Side-chain requirements of a minibinder against a UspA domain-containing protein

The starting design is a 65-residue minibinder that lays its first strand alongside a strand of its target, a UspA domain-containing protein, and rests two helices on the surrounding surface. All structures and effects on binding described here are computed from a model of the interface, not measured.

Target sequence: MQPSEPTARVVVGVDGSPSSYAALRWADRYARAVGGVVEAVHVWDTPSAVGFAGPAIDPDFDLEQARERFAAELEATFPGERPPGLKEILVEGDPSETLIRASQGAELLVVGRRGRGAFARAMLGSVSQRCAQHAACPVVVVRQETESDPVH

Starting design: MTAKERFAEAIRRFVEAEGLEESDSDALINHPGGQLVAVLRGGRLVPRDRPFDLDEDVKELLRRR

Modelled complex:
Amino acid sequence: MQPSEPTARVVVGVDGSPSSYAALRWADRYARAVGGVVEAVHVWDTPSAVGFAGPAIDPDFDLEQARERFAAELEATFPGERPPGLKEILVEGDPSETLIRASQGAELLVVGRRGRGAFARAMLGSVSQRCAQHAACPVVVVRQETESDPVH
Amino acid sequence: MTAKERFAEAIRRFVEAEGLEESDSDALINHPGGQLVAVLRGGRLVPRDRPFDLDEDVKELLRRR
Repeated sequence: MQPSEPTARVVVGVDGSPSSYAALRWADRYARAVGGVVEAVHVWDTPSAVGFAGPAIDPDFDLEQARERFAAELEATFPGERPPGLKEILVEGDPSETLIRASQGAELLVVGRRGRGAFARAMLGSVSQRCAQHAACPVVVVRQETESDPVH
Repeated sequence: MTAKERFAEAIRRFVEAEGLEESDSDALINHPGGQLVAVLRGGRLVPRDRPFDLDEDVKELLRRR
């Protein structure tokens, strides 16, 4: 039996950055307003970050770190009680590809302006730019209020 | 009414119903196909209907209020 989910999916990309917290709160507020649920997707990509010149990484260790960071971010964003029906999705892979794929059939995709790996001078993170241009559903790019324009 | 127009209407209703404040996060609101639908700044929704322009639209989002 595959039960249909009639509830609108509000997908949000989560990577522990300040913009990510803002995106989570925005997604929760929108989901509550439309009677939907938040689908928090944390994408981790350890081989790209450390594999070029460093020692091999233990995949089980990296997964555990990713899980811990994800749980900590959700707790920090929603102290006490998480949004009802929150789906926590942890995926190893390319963040843009994963989020764009998750946008299929979603009501909304919410992303932060910049992720953890963004250059300090970047106006928009590469994941957010690709999502805004290529997602299969509407995309909201959220700026944390305290962010400033470093060069423009 | 197109899908983009329906989405723009839904966002407008959301912002009005929630009563977003100046302290709430700013946002760029886009529709599939690389289209900018609105910019949310200082709790105020400013409609747009044009292709998303990385330089101009992100600069607007980052501009101090």

Binder residues Asp26, Leu28 and Asn30 pair through backbone hydrogen bonds with target Arg143, Val141 and Val139. The binder's first helix covers target Trp26, Arg29, Tyr30, Ala33, Leu108 and Pro138, while its second helix and the preceding loop reach the region around target Met123 and Leu124. Each round alters the running best, initially this design, and is compared with it. Changes always name binder residues.

The first round makes p.Val58Glu in the second helix, where valine rests against target Met123 and Leu124. The predicted effect is strongly negative, and the binder has no reliable placement. A carboxylate is probably costly to bury against these nonpolar side chains.

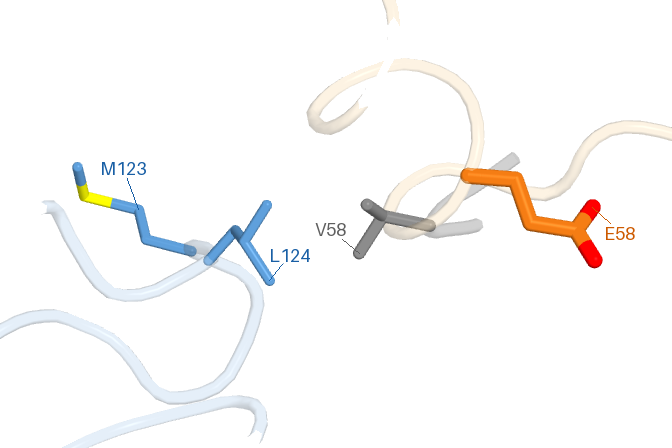
The p.Val58Glu change beside target Met123 and Leu124, with the old side chain gray, the new one orange and target residues blue. Throughout, dashed lines are the polar contacts of just the one model drawn; the text follows the consensus of the predictions, so the two can differ.

In p.Glu18Lys + p.Ala27Ser, the original glutamate forms a salt bridge with target Arg29, and the strand alanine grazes target Trp26 and Val140 to Val142. The pair is expected to hurt badly, leaving the binding mode uncertain. Lysine may repel the arginine and serine may suit its nonpolar surroundings poorly, but their effects cannot be separated.

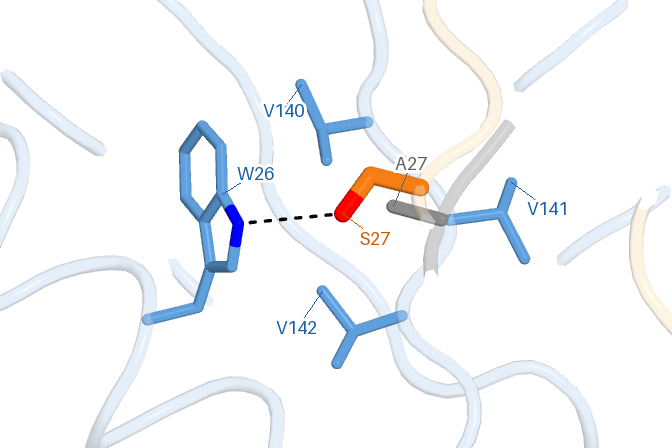
The p.Ala27Ser change with target Trp26, Val140, Val141 and Val142.

Round three, p.Leu54Pro + p.Leu62Asp, alters the second helix. Leu54 contacts target Leu124 and Gln129, and Leu62 lies against target Arg113 and Arg143. The combination is predicted to be advantageous and becomes the running best. Pro54 keeps only the Gln129 contact, and Asp62 forms salt bridges with both arginines. Binder Ser25 gains a hydrogen bond to the Arg143 backbone and Val58 reaches Arg113, while binder Asp26 loses its salt bridge to Arg143 and Lys59 leaves target Met123. Proline often suits the start of a helix, but this round cannot assign the gain to either change.

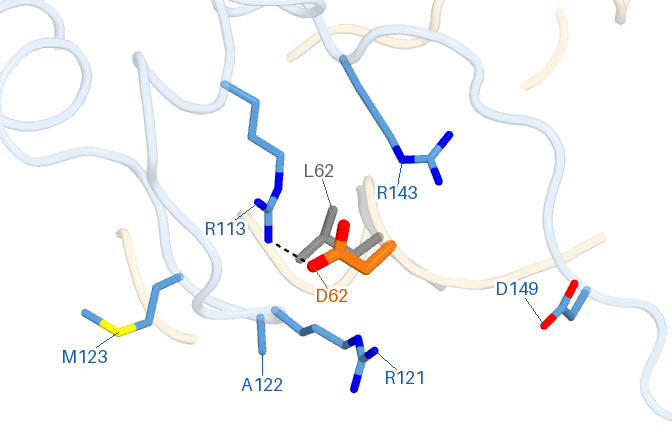
The p.Leu62Asp change among target residues including Arg113, Met123 and Arg143.

Next comes p.Phe7Leu + p.Leu61Gly. Phe7, in the first helix, sits on target Leu108 and Pro138, and Leu61, in the second, leans on target Arg143. The result is predicted to be severely damaging, and no dependable complex emerges. Both changes remove nonpolar bulk, and glycine may also loosen its helix.

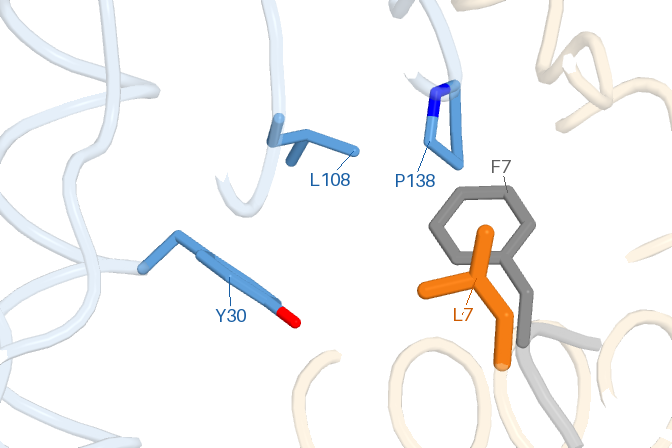
The p.Phe7Leu change near target Tyr30, Leu108 and Pro138.

Round five introduces p.Ser25Pro + p.Leu40Ile. The loop serine hydrogen-bonds to the backbone of target Arg143, and the leucine, in the second strand, contacts target Trp26. The predicted effect is positive, and both changes are carried forward. Pro25 trades the hydrogen bond for packing against target Val142, while Ile40 only brushes Trp26. Proline may stiffen the approach to the paired strand, although its contribution is not isolated.

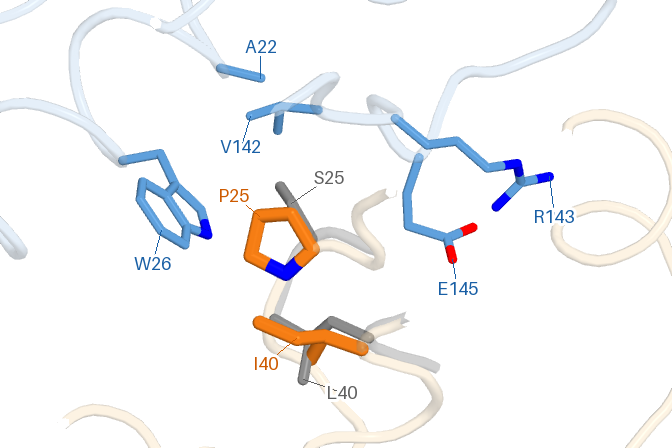
The p.Ser25Pro + p.Leu40Ile changes with target Ala22, Trp26, Val142, Arg143 and Glu145.

The changes p.Ala10Gly + p.Leu28Arg replace a helical alanine in faint contact with target Tyr30 and a leucine that both pairs with and packs against target Val141. They are expected to hurt greatly, and the binder cannot be placed with confidence. A weakened helix, a charge beside the valine, or both could be responsible.

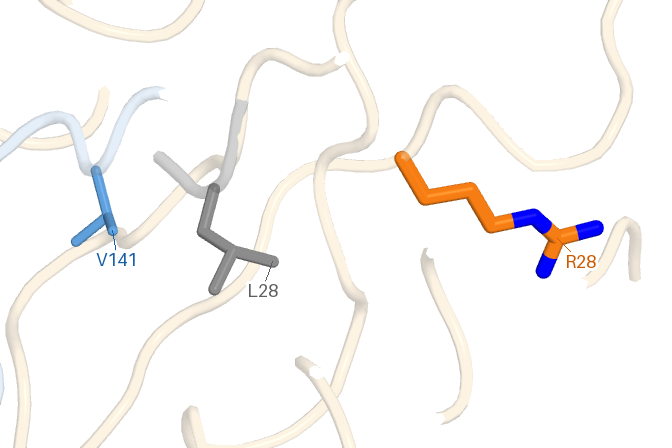
The p.Leu28Arg change beside target Val141, with the variant laid onto the earlier design's pose.

Round seven makes p.Leu61Met, where leucine lies against target Arg143. It is predicted to be tolerated, with little difference either way, so the running best keeps leucine. Methionine preserves the packing and shows a backbone hydrogen bond to Arg143, suggesting that either nonpolar chain can serve here.

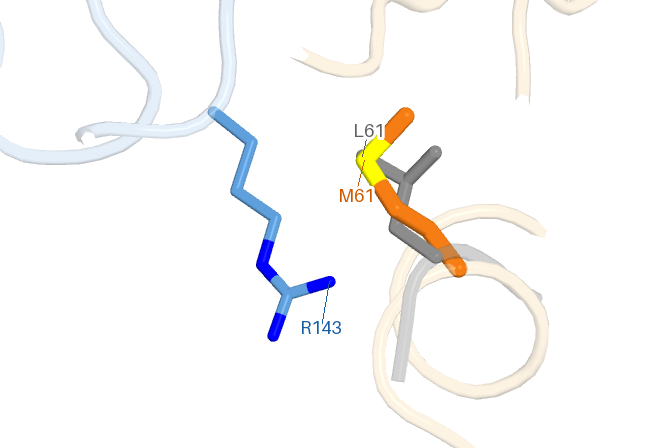
The p.Leu61Met change next to target Arg143.

With p.Asp24Lys + p.Val58Ala, the binder exchanges a loop aspartate bridged to target Arg29 and a valine touching target Arg113, Met123 and Leu124. The predicted effect is strongly negative. Lys24 finds no stable partner, Ala58 loses Arg113, and binder Glu18 also loses its salt bridge to Arg29. New packing on target Trp26 and Gln133 apparently cannot offset the lost charge pairing, the smaller side chain, or both.

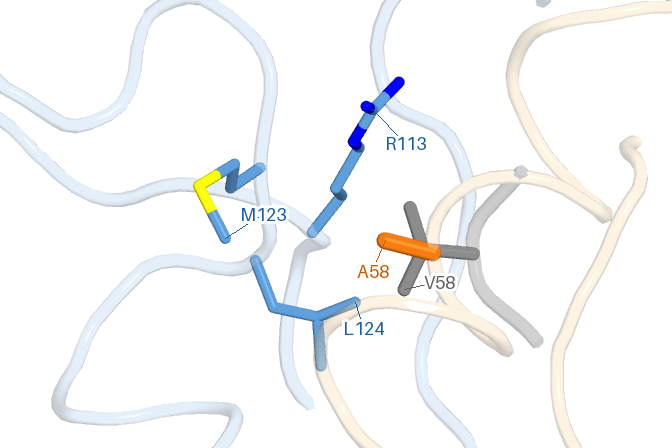
The p.Val58Ala change with target Arg113, Met123 and Leu124.

Round nine combines p.Ile40Tyr + p.Phe52Lys. Ile40 lies just within reach of target Trp26, and the loop residue Phe52 covers target Leu124 and Ala132. This variant is predicted to be highly damaging and lacks a trustworthy bound structure. Lysine is plausibly a poor cover for a nonpolar patch, and tyrosine may crowd its neighbours.

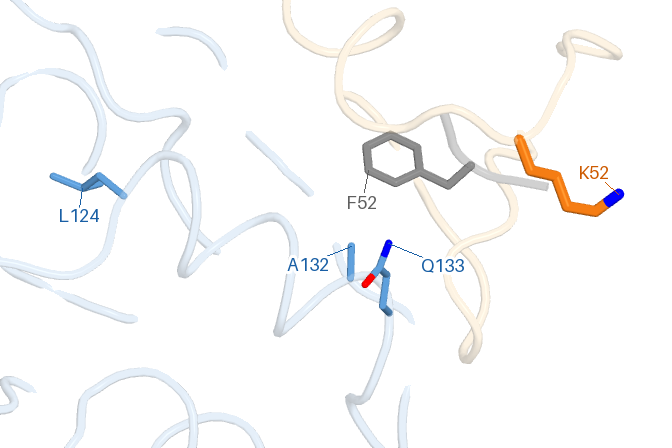
The p.Phe52Lys change near target Leu124, Ala132 and Gln133.

In p.Asp26Tyr + p.Ile29Phe, the aspartate being replaced pairs with the backbone of target Arg143, close to the like charge of target Glu145, and the isoleucine rests on target Val140. A large negative effect is predicted, with no well-defined docking. One or both aromatic rings may be too bulky for the closely paired strands.

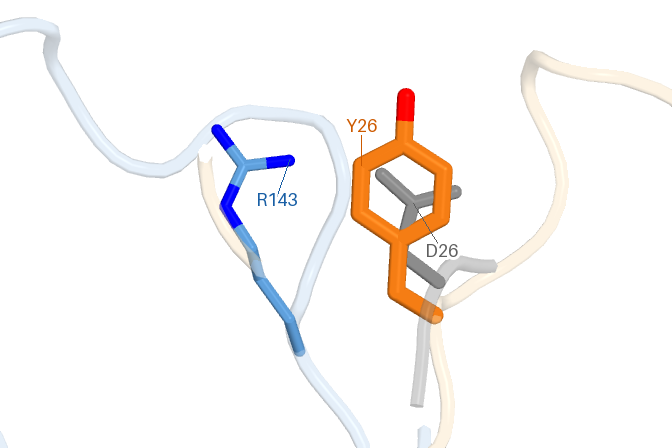
The p.Asp26Tyr change beside target Arg143.

Round eleven, p.Asp26Gly + p.Ile40Val, shortens the same Arg143-paired aspartate and the isoleucine that skims target Trp26. It is expected to hurt substantially. Gly26 retains the backbone bond and removes the like-charge approach to target Glu145, but Val40 has no lasting contact. Binder Leu61 meets target Arg113, and binder Arg64 comes near the similarly charged Arg143. Loop flexibility or that repulsion might contribute, though the contacts do not clearly explain so large a loss.

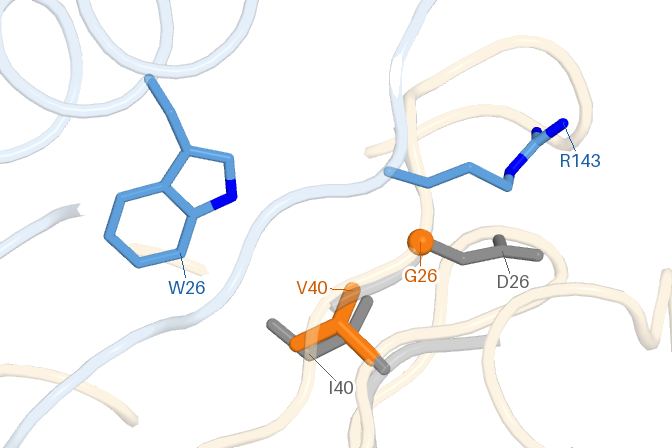
The p.Asp26Gly + p.Ile40Val changes with target Trp26 and Arg143.

The next pair is p.Phe14Tyr + p.Ile29His. Phe14 nestles among Trp26, Arg29, Tyr30 and Ala33 of a target helix, while Ile29 meets target Val140. The pair is predicted to be very damaging, and the binder's position becomes uncertain. Each change puts a polar group into largely nonpolar packing, where it may lack a hydrogen-bonding partner.

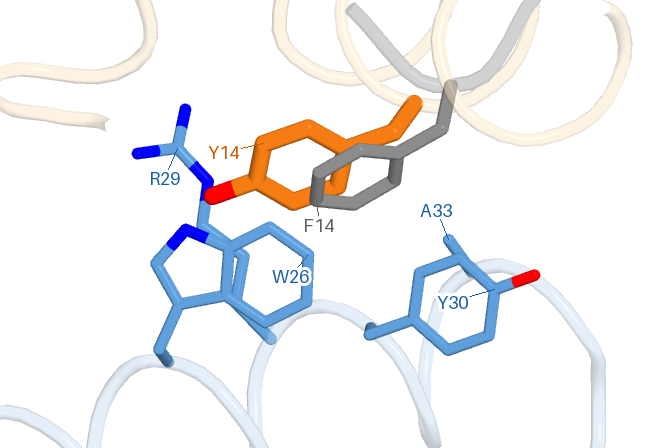
The p.Phe14Tyr change among target Trp26, Arg29, Tyr30 and Ala33, with the variant laid onto the earlier design's pose.

Round thirteen applies p.Phe7Trp + p.Pro25Gly to the ring on target Leu108 and Pro138 and the proline on target Val142. The predicted effect is large and negative. Trp7 keeps both partners and binder His31 settles on Pro138, but Gly25 merely grazes target Arg143. Binder Glu18 loses its salt bridge, and binder Leu28 and Asn30 lose packing along the target strand. A larger ring or a looser loop may have shifted the fit.

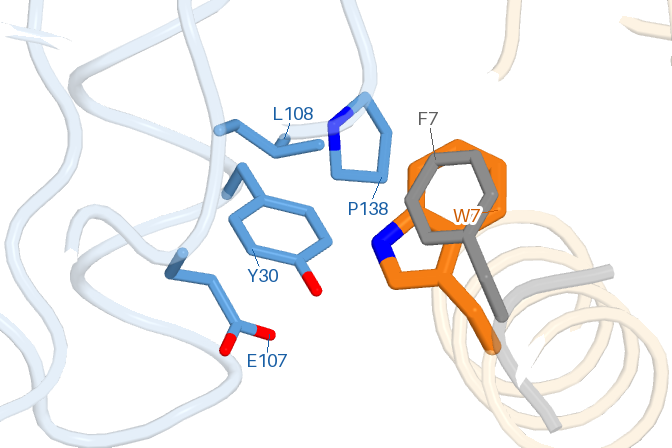
The p.Phe7Trp change with target Tyr30, Glu107, Leu108 and Pro138.

In p.Phe14Val + p.Pro25Glu, the residues replaced are the phenylalanine seated between target Trp26, Arg29, Tyr30 and Ala33 and, again, the proline against target Val142. This is expected to hurt severely, and no convincing arrangement is found. Valine probably cannot fill the ring's space, while glutamate lacks proline's backbone restraint.

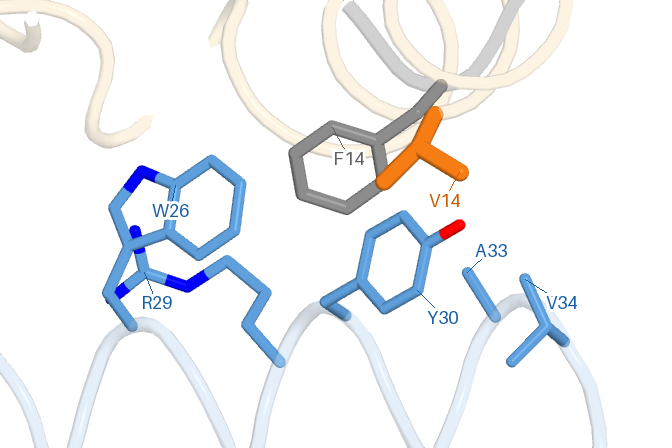
The p.Phe14Val change facing target Trp26, Arg29, Tyr30, Ala33 and Val34.

Round fifteen places p.Leu28Phe + p.His31Met in the first strand, where leucine pairs with and rests on target Val141 and histidine lightly touches target Pro138. The predicted effect is negative, though less so than in the preceding round. Phe28 keeps the leucine's contacts, Met31 packs against Pro138, and new contacts reach target Trp26 and Ala132. However, binder Val58, Leu61 and Asp62 lose interactions with target Leu124, Arg143 and Arg113, respectively. Added packing along the strand seems to come at the second helix's expense.

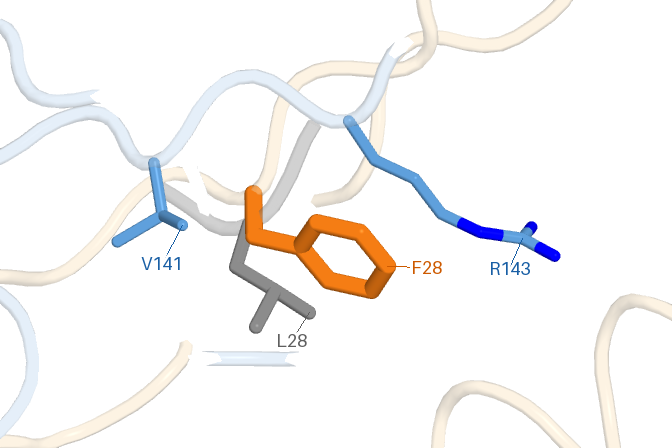
The p.Leu28Phe change beside target Val141 and Arg143.

The change p.Lys59Arg concerns a second-helix lysine that, in the running best, again lies against target Met123. It is predicted to be roughly neutral and is not retained. Arginine keeps the charge but scarcely reaches the methionine, which suggests that this contact matters little.

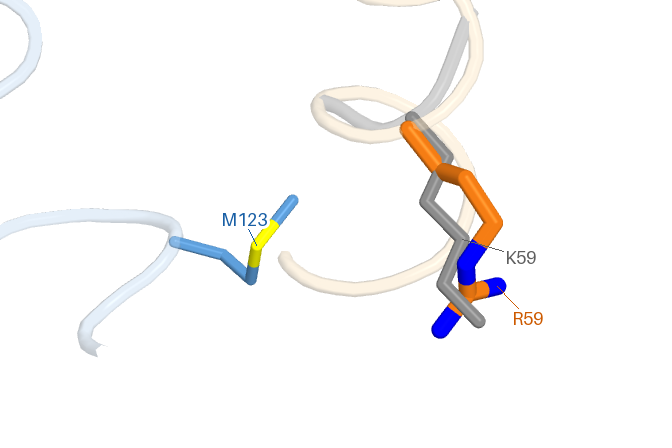
The p.Lys59Arg change next to target Met123.

Round seventeen makes p.Phe52Leu alone, replacing the ring over target Leu124 and Ala132. It is predicted to be strongly damaging. Leu52 holds no steady contact and binder Pro54 leaves target Gln129, although binder Pro25 and Gly34 gain contacts with target Ala22 and Ala132. Because leucine is also nonpolar, this single change suggests that the ring's reach or shape is needed.

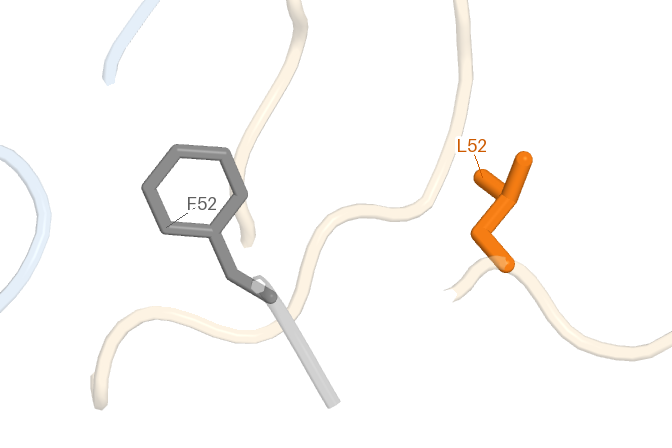
The p.Phe52Leu change, with the old binder laid onto the new pose.

In p.Glu18Ser + p.Gly34Tyr, the original glutamate engages target Arg29 through a salt bridge, packing and a backbone hydrogen bond, while the second-strand glycine skirts target Ala132 and Gln133. The predicted effect is sharply negative. Ser18 hardly reaches Arg29, which binder Leu20 now touches, and Tyr34 finds no consistent partner. Contacts also shift at binder Asn30 and Pro32. Losing the acidic side chain is a plausible cause, but tyrosine may also fit poorly in glycine's place.

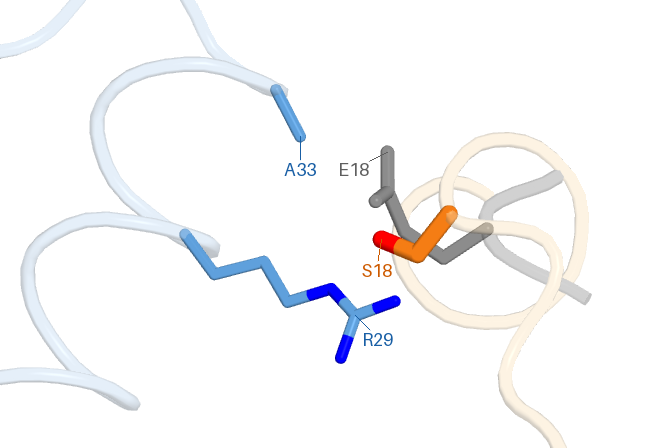
The p.Glu18Ser change near target Arg29 and Ala33.

Round nineteen makes p.Asp62Leu, restoring the starting residue where aspartate bridges to target Arg113 and Arg143. The change is expected to help and enters the running best. Leucine packs against both arginines. Their long side chains offer nonpolar surface, and covering it may be worth more than salt bridges that compete with water; leucine also favors a helix. In hindsight, Pro54 probably supplies the gain in round three, although it is never tested alone.

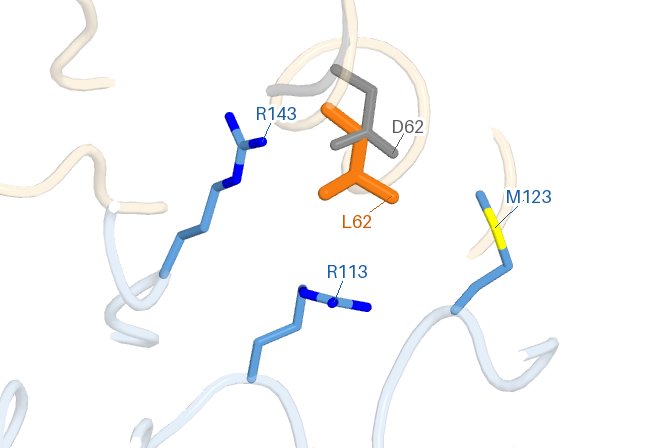
The p.Asp62Leu change with target Arg113, Met123 and Arg143.

The best design overall is therefore the start with p.Ser25Pro + p.Leu40Ile + p.Leu54Pro. Its interface is confidently modelled, and its predicted binding is far better than that of the starting design.

Final design: MTAKERFAEAIRRFVEAEGLEESDPDALINHPGGQLVAVIRGGRLVPRDRPFDPDEDVKELLRRR

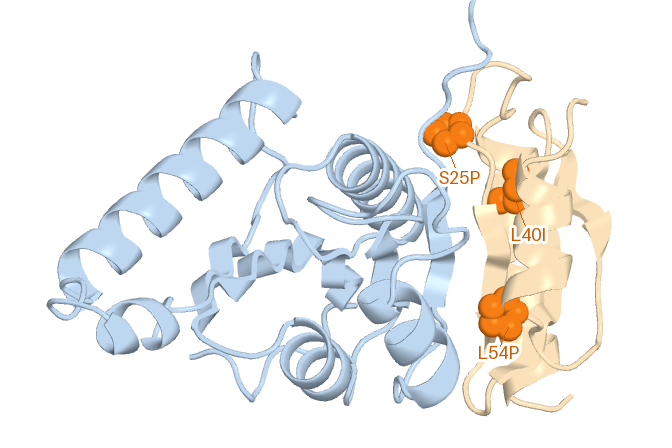
The whole final complex, with the target pale blue, the binder pale orange and side chains that differ from the start as orange spheres.

The predictions favor a binder that pairs its backbone at positions 26, 28 and 30 with the target strand from Val139 to Arg143 and flanks that pairing with closely fitted nonpolar side chains. Binder Phe52 on target Leu124 and Ala132 has the most direct support, along with leucine over aspartate at position 62. Val58 suits target Met123 and Leu124, where glutamate does not. Paired changes point less firmly to phenylalanines at binder positions 7 and 14, aliphatic residues at 28 and 29, and acids at 18 and 24 facing target Arg29. Prolines at 25 and 54 accompany predicted gains, while position 61 accepts methionine and position 59 arginine.

The predictions disfavor charged or polar groups on the nonpolar patches, positive charge opposite target Arg29, and smaller replacements for the phenylalanines. Variants with added bulk along the paired strand, or new glycines in the helices or the loop leading into it, also fare poorly, although each of these changes comes with a second one.